# Tuning a minibinder against a STAS domain-containing protein

A tyrosine on one of the target's strands lies within reach of both binder helices that form this interface. Around it are nonpolar side chains and patches of charge. The target is a STAS domain-containing protein from Sphingomonadales, and the binder is an 87-residue minibinder. All structures and binding outcomes here are computed, not measured.

Target sequence: MFYRPIPQTQLLTKRIVVIATLDVPASYQVGSLMRQCATVMRNQCREANLQVTEVDMKMDLTGTLAVGSLLTKNRRRIGMAVTVRVPTMAIALEVRDRCEARVKRAIATAGITGMAAPYIADGDNGMPALPTFKS

Starting binder: MSVRERFIKVVEKIIEELERGEPIKKVLNKYYPELAFLYTDLGMDGEVTPEIKEYMRKFTDIAQAMPPDISRESVLRLLRNLLEAVR

Folding the sequences together gives this model.
């Protein structure tokens, strides 16, 4: 789909978010996968001819570790948000679904078991693009 | 508290706020990110059935598209169905 340029005052600001929970060894470089996921999301937004104003990433700082299990897999959480100027909510949802698919593909290509979920957040309300992780 | 119990409590809180008449968009924006993470945790525990997946996806699409003809009661029914499917 190709969109003609639209004046900035007519565009919505939305945060396209994909979160994921990953089952990885404690030594796994989660930050590298997170950055790759954010990159494919940004590229997807740019391919849709959307202005990207911000890319944000968050990962948990603590995996769940049991005593004597430092070499076993841990659940790690990542979130990637791409803030875009977009003409309609319908377009934002379409791009969100494409971003989800690209993130799922990146996780699978890395050989990682994981589960992802997409959503859209408002960019104008002071609400955080990513949820606070609780452990 | 287990992931399942936390998921249930968040859905129950959404239902309660909607039943009190709080604006649908406000309630959904408040809780949806936490619910989405809990959903991924539930899936990692192997506890997401096809029924839960279907209701969660329908809820997600409604929460974010907010079609102009959406009724409070249809959202509540969907959430109650989701709750029953998880329990």

That tyrosine is the target's Tyr119. The binder's helix 2 runs past it toward the target's Thr21, Arg75 and Arg77, while helix 3 faces the target's Arg96 and Ile120. Each step makes substitutions in the reference, the best binder so far, and is compared with it.

## Step 1: p.Arg57Trp

Here p.Arg57Trp lowers predicted binding. Arg57, on binder helix 3, forms salt bridges with the target's Asp97 and Glu100, despite the like charge of the target's Arg96 nearby. Tryptophan finds no lasting contact, and the binder's Asp61 also loses its bridge to Arg96. This charged patch seems to suit a complementary charge better than a large neutral ring. The starting binder remains the reference.

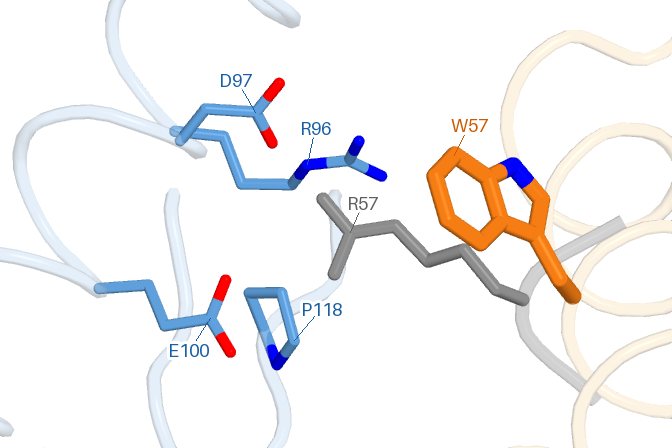
p.Arg57Trp with the target's Arg96, Asp97 and Glu100; close-ups show the old side chain in gray, the new in orange and target residues in blue. Each close-up shows one of several predicted models, with close polar atoms joined by dashes; the description keeps to bonds found in a majority of the models.

## Step 2: p.Gln64Phe

For the p.Gln64Phe variant, the interface is predicted to bind better. Gln64, on helix 3, hydrogen-bonds to the target's Arg96 and Ile120 backbone. Phenylalanine gives up those bonds but still rests against the target's Tyr119 and Ile120. With the target's Met89 and Leu93 also close, burying a nonpolar side chain probably repays the loss. This variant becomes the reference.

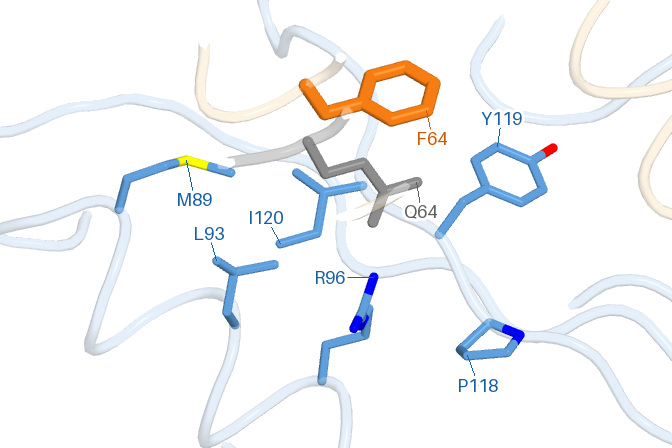
p.Gln64Phe among the target's Met89, Leu93, Arg96, Tyr119 and Ile120.

## Step 3: p.Met44Arg

Should the binder carry p.Met44Arg, its predicted affinity will fall sharply. Met44, on helix 2, lies against the target's Asp23, Thr113, Gly114 and Met115. Arginine gains a salt bridge to Asp23 and touches the target's Thr21, but leaves Gly114 and Met115. The new charge pair apparently cannot replace methionine's close nonpolar fit, and Met44 stays.

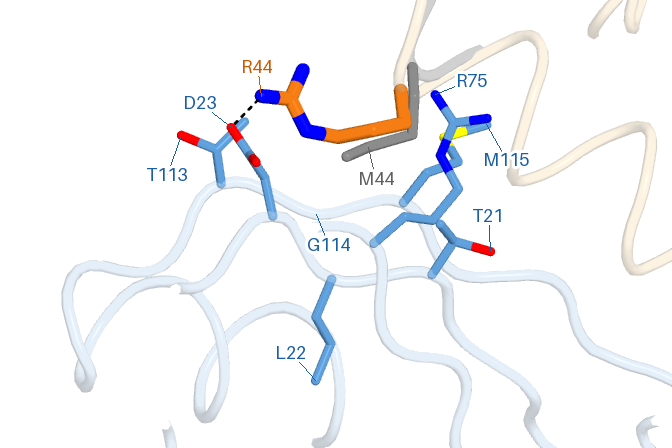
p.Met44Arg beside the target's Thr21, Asp23, Gly114 and Met115.

## Step 4: p.Asp41Glu

The model says p.Asp41Glu strengthens the interface. In the reference, Asp41 on helix 2 pairs with the target's Arg75 and Arg77. Glutamate keeps the Arg77 bridge and leans on the target's Thr21, while the binder's Glu34 also reaches Arg77. An extra methylene may let the same negative charge settle more comfortably on this basic patch. Glu41 is carried forward.

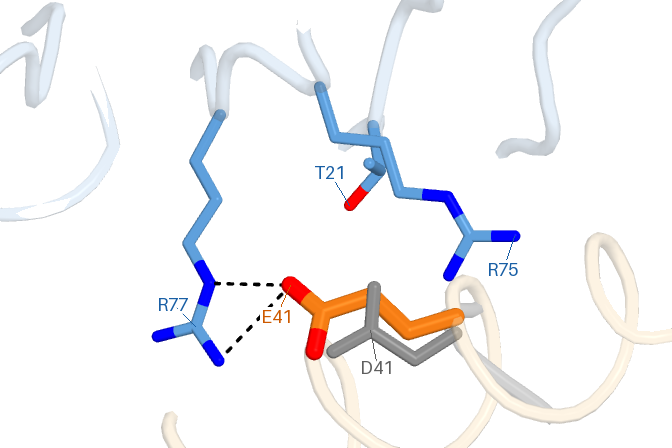
p.Asp41Glu with the target's Thr21, Arg75 and Arg77.

## Step 5: p.Phe37His + p.Thr40Asp + p.Ala65Asn

Here p.Phe37His + p.Thr40Asp + p.Ala65Asn lowers predicted binding drastically, and the binder can no longer be placed reliably. In the reference, Phe37 on helix 2 covers the target's Ile19, Arg77, Ile78, Pro131 and Phe133. Thr40 hydrogen-bonds to the target's Thr21 and lies along its Met115 to Ala117, and Ala65, in a loop, touches the target's Met89. Burying an aspartate at position 40 could be costly, but the three effects cannot be separated. None is kept.

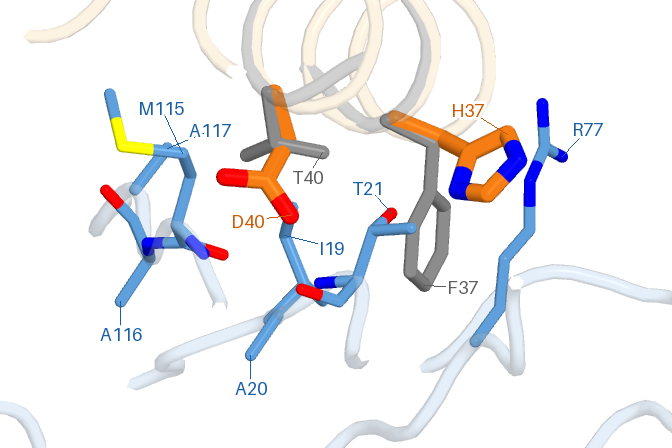
p.Phe37His and p.Thr40Asp, laid onto the reference pose, near the target's Ile19, Thr21, Arg77 and Met115.

## Step 6: p.Glu34Asp + p.Phe37Lys + p.Glu41Asn

For the p.Glu34Asp + p.Phe37Lys + p.Glu41Asn variant, the modelled interface binds far worse. The binder shifts, and none of the new helix 2 residues holds a stable contact. Gone are the bridges from Glu34 and Glu41 to the target's Arg77, along with Phe37's nonpolar contacts. Shortening one acid, neutralizing another and adding a lysine plausibly makes this face a poor match for arginine. The reference stands.

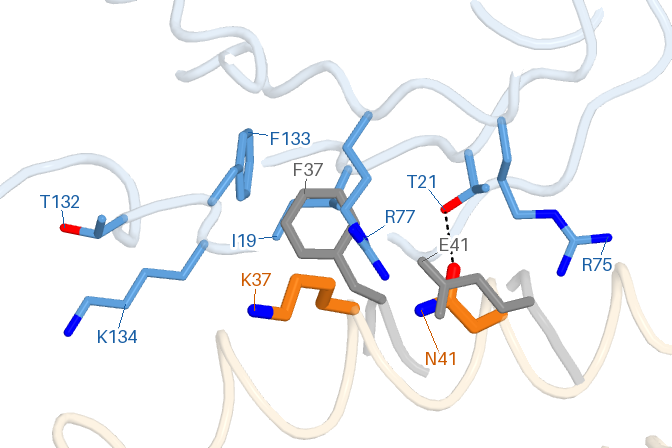
p.Phe37Lys and p.Glu41Asn near the target's Ile19, Arg75, Arg77 and Phe133.

## Step 7: p.Phe37His + p.Thr60Ile + p.Ala63Gln

Should the binder carry p.Phe37His + p.Thr60Ile + p.Ala63Gln, its affinity is expected to rise. His37 retains only the target's Pro131 and Phe133 from phenylalanine's broader footprint. On helix 3, Ile60 meets the target's Pro118, where threonine touched Tyr119. Gln63 reaches the target's Met89 and hydrogen-bonds to its Ile120 backbone, where alanine made no lasting contact. The binder's Asn29 also gains hydrogen bonds to the target's Asp122, although Glu34 loses its bridge.

No single substitution can take the credit, but histidine at 37 is evidently tolerated in this company, so it need not be the cause in step 5. All three enter the reference.

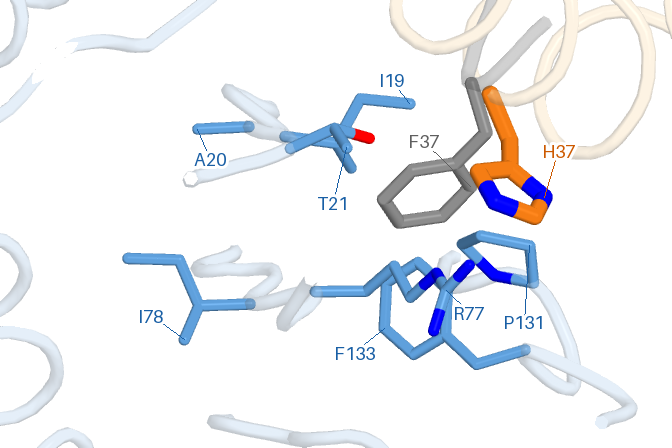
p.Phe37His with the target's Ile19, Arg77, Pro131 and Phe133.

## Step 8: p.Phe64Tyr

The model says p.Phe64Tyr leaves the interface about as strong as before. In the current reference, Phe64 nestles among the target's Met89, Leu93 and Ile120, and tyrosine does the same. The backbone of the binder's Ile60 gains a hydrogen bond to the target's Arg96, without evident benefit. The hydroxyl seems tolerated as long as the nonpolar contact survives. Phe64 stays.

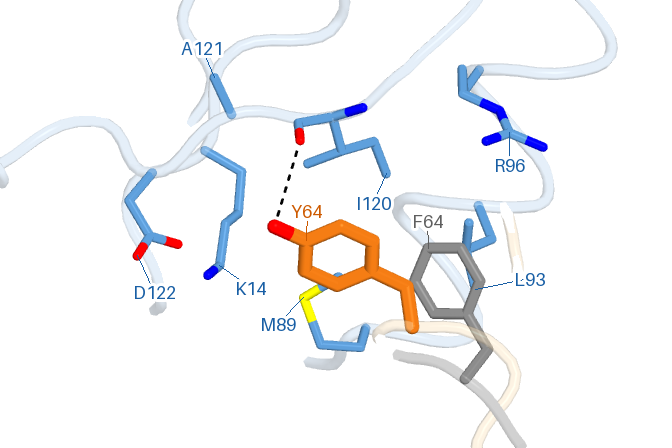
p.Phe64Tyr among the target's Met89, Leu93, Arg96 and Ile120.

## Step 9: p.Met44Phe

Here p.Met44Phe lowers predicted binding. Methionine spans the target's Thr21 to Asp23 on one side and Thr113 to Met115 on the other. Phenylalanine keeps the first stretch but trades the second for the target's Lys73 and Arg75, with a backbone hydrogen bond to Lys73. Being nonpolar is apparently not enough, as a rigid ring may be unable to follow methionine's path. The substitution is dropped.

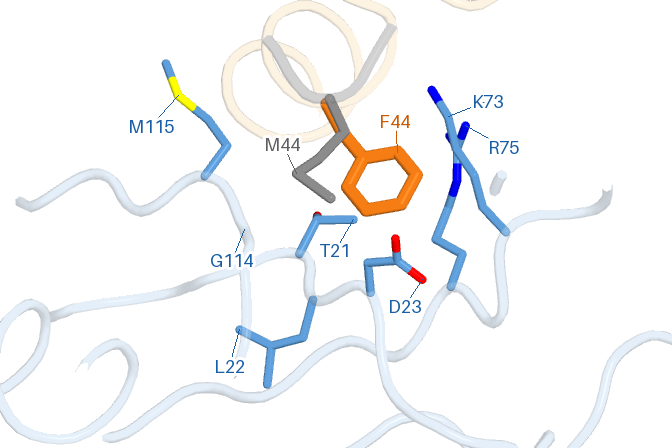
p.Met44Phe with the target's Thr21, Asp23, Lys73, Arg75 and Met115.

## Step 10: p.Pro33Glu + p.Thr40Ile + p.Ala65Tyr

For the p.Pro33Glu + p.Thr40Ile + p.Ala65Tyr variant, predicted binding is much weaker, and no trustworthy complex emerges. In the reference, Pro33 on helix 2 sits against the target's Tyr119 and Pro131, while Ala65 no longer makes regular contact. Glutamate would bring charge to those rings, isoleucine cannot make Thr40's hydrogen bond to the target's Thr21, and tyrosine adds bulk. Any of these might contribute, and the reference is unchanged.

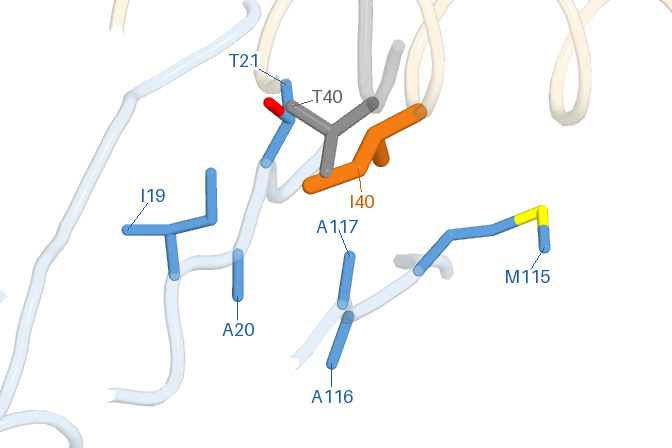
p.Thr40Ile near the target's Ile19, Thr21, Met115 and Ala117.

## Step 11: p.Tyr32Asn + p.Glu41Gln + p.Phe64Leu

Should the binder carry p.Tyr32Asn + p.Glu41Gln + p.Phe64Leu, its computed affinity will fall. On helix 2, Asn32 loses the contact that tyrosine makes with the target's Tyr119. Gln41 touches the target's Thr21 but lacks the charge that pairs Glu41 with Arg75 and Arg77 in this reference. Leu64 stays on the target's Met89 and Leu93, exchanging Ile120 for Ala90. The lost ring contact and salt bridges are plausible causes, though neither is isolated. The set is discarded.

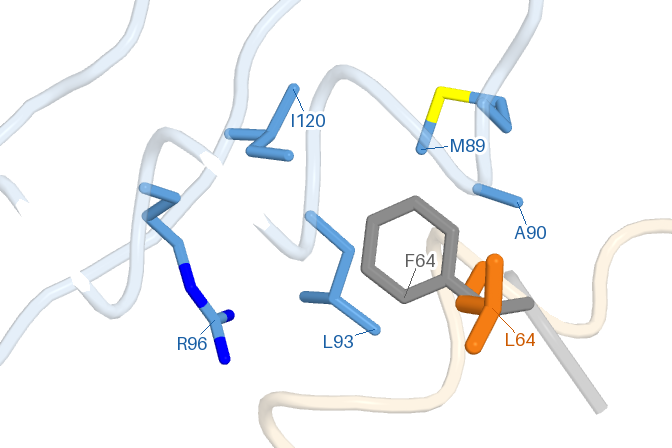
p.Phe64Leu among the target's Met89, Ala90, Leu93 and Ile120.

## Step 12: p.Met44Asn

The model says p.Met44Asn greatly weakens the interface, leaving the binder's position uncertain. Asparagine is short and polar, and probably cannot fill the space between the target's Thr21 and Met115. Together with arginine and phenylalanine, it suggests that this position needs length, flexibility and nonpolar character at once. Met44 is retained.

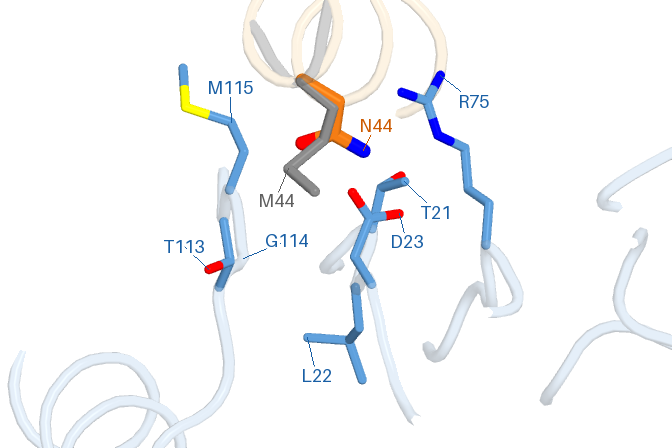
p.Met44Asn, laid onto the reference pose, beside the target's Thr21, Asp23 and Met115.

## Step 13: p.Asn29Gln

Here p.Asn29Gln keeps predicted binding roughly steady. Asn29, on helix 2, hydrogen-bonds to both the side chain and the backbone of the target's Asp122. Glutamine keeps the backbone bond, gives up the other, and reaches the target's Ala121 and Ile120 backbone. The exchange appears to be an even one, so Asn29 stays.

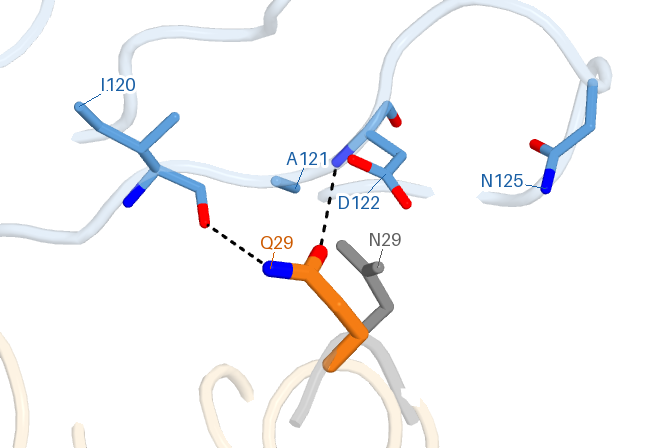
p.Asn29Gln with the target's Ile120, Ala121 and Asp122.

## Step 14: p.Tyr32Trp

For the p.Tyr32Trp variant, the interface is predicted to bind far worse. Tryptophan still touches the target's Tyr119, as tyrosine does. Elsewhere, the binder's Glu41 loses its bridge to the target's Arg75, and Ile60 parts from the target's Pro118. The larger ring may disturb how the helices sit, though the contacts only partly explain so large a drop. Tyr32 remains.

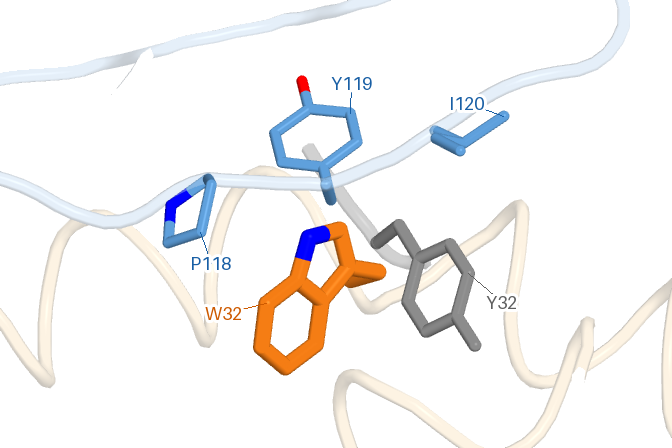
p.Tyr32Trp beside the target's Pro118, Tyr119 and Ile120.

## Step 15: p.Thr40Ala + p.Glu41Met + p.Val48Ile

Should the binder carry p.Thr40Ala + p.Glu41Met + p.Val48Ile, its predicted affinity will fall steeply, with no dependable binding arrangement. Alanine lacks the hydroxyl that bonds to the target's Thr21, and methionine cannot form salt bridges with its arginines. Isoleucine enlarges Val48, a loop residue that touches the target's Met115. Removing adjacent polar anchors is a likely cause, but individual effects are unknown. The reference holds.

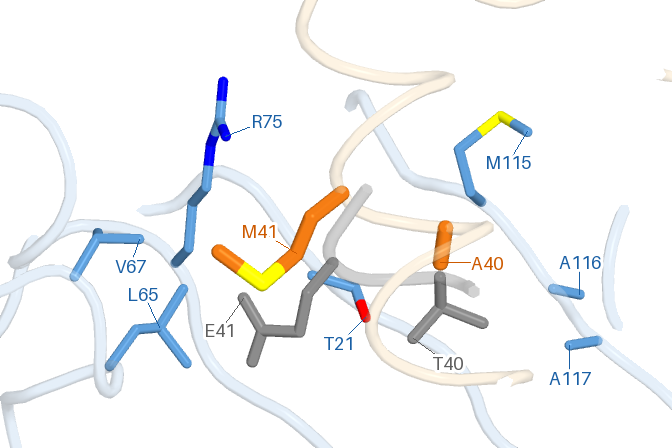
p.Thr40Ala and p.Glu41Met near the target's Thr21, Arg75 and Met115.

## Step 16: p.Phe64Val

The model says p.Phe64Val leaves the strength of the interface essentially intact. Although much smaller than phenylalanine, valine still reaches the target's Met89, Leu93 and Ile120. This patch therefore seems to need nonpolar contact but no aromatic ring, which makes leucine a less likely cause of the loss in step 11. With no gain, Phe64 is kept.

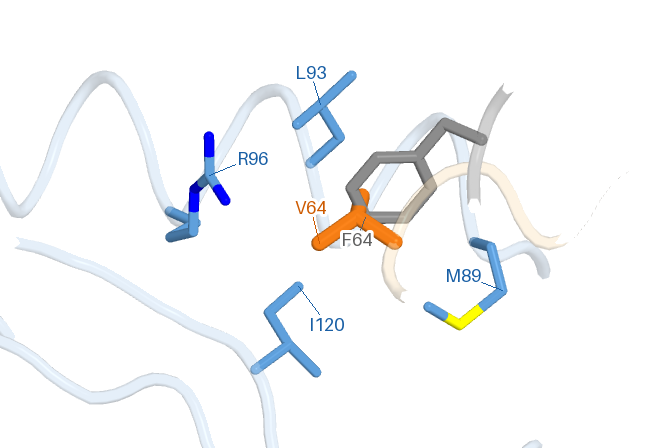
p.Phe64Val, with the old binder laid onto the new pose, among the target's Met89, Leu93 and Ile120.

## Step 17: p.Pro33Ile

Here p.Pro33Ile lowers predicted binding severely. Isoleucine touches the target's Tyr119 and Pro131 just as proline does, but the binder's Asn29, a turn away, loses all contact with the target's Asp122. Proline's compact ring, or the way it shapes helix 2, may keep that neighbor in position. Pro33 stays.

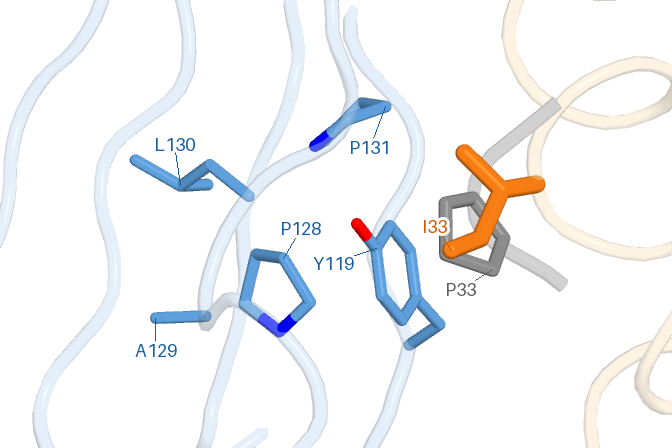
p.Pro33Ile with the target's Tyr119, Leu130 and Pro131.

## The resulting binder

The best design is the reference from step 7, carrying p.Phe37His + p.Asp41Glu + p.Thr60Ile + p.Ala63Gln + p.Gln64Phe. It is predicted to bind far better than the starting binder, and its interface is modelled with confidence.

Final binder: MSVRERFIKVVEKIIEELERGEPIKKVLNKYYPELAHLYTELGMDGEVTPEIKEYMRKFIDIQFAMPPDISRESVLRLLRNLLEAVR

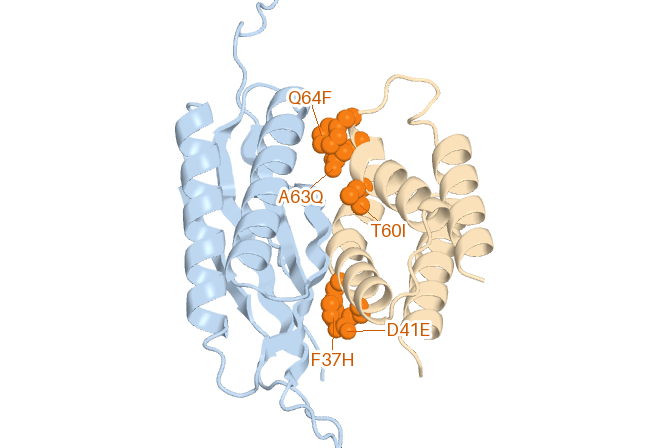
The whole final complex, with the target in pale blue, the binder in pale orange and side chains that differ from the start as orange spheres.

## What this target wants from a binder

On binder helix 2, the predictions favor Tyr32 and Pro33 against the target's Tyr119, and a flexible, nonpolar Met44 between its Thr21 and Met115. Position 41 does best with glutamate, facing the target's Arg75 and Arg77. Thr40 and its hydrogen bond look worth keeping, although it is only ever replaced alongside other residues. Either asparagine or glutamine serves at 29, beside the target's Asp122.

On helix 3, they favor Arg57 opposite the target's Asp97 and Glu100. Position 64 wants a side chain that offers nonpolar surface to the target's Met89, Leu93 and Ile120, and phenylalanine, tyrosine and valine perform similarly. Ile60 and Gln63 are favored as a group with His37 on helix 2.

The predictions argue against tryptophan at 32 or 57, isoleucine at 33, and charged, short polar or aromatic replacements at 44. Combinations that remove the negative charge at 41 also fare poorly. Even a substitution that keeps its own contacts, or adds a salt bridge, can weaken the modelled interface, so each is best judged by its effect on the whole binding face.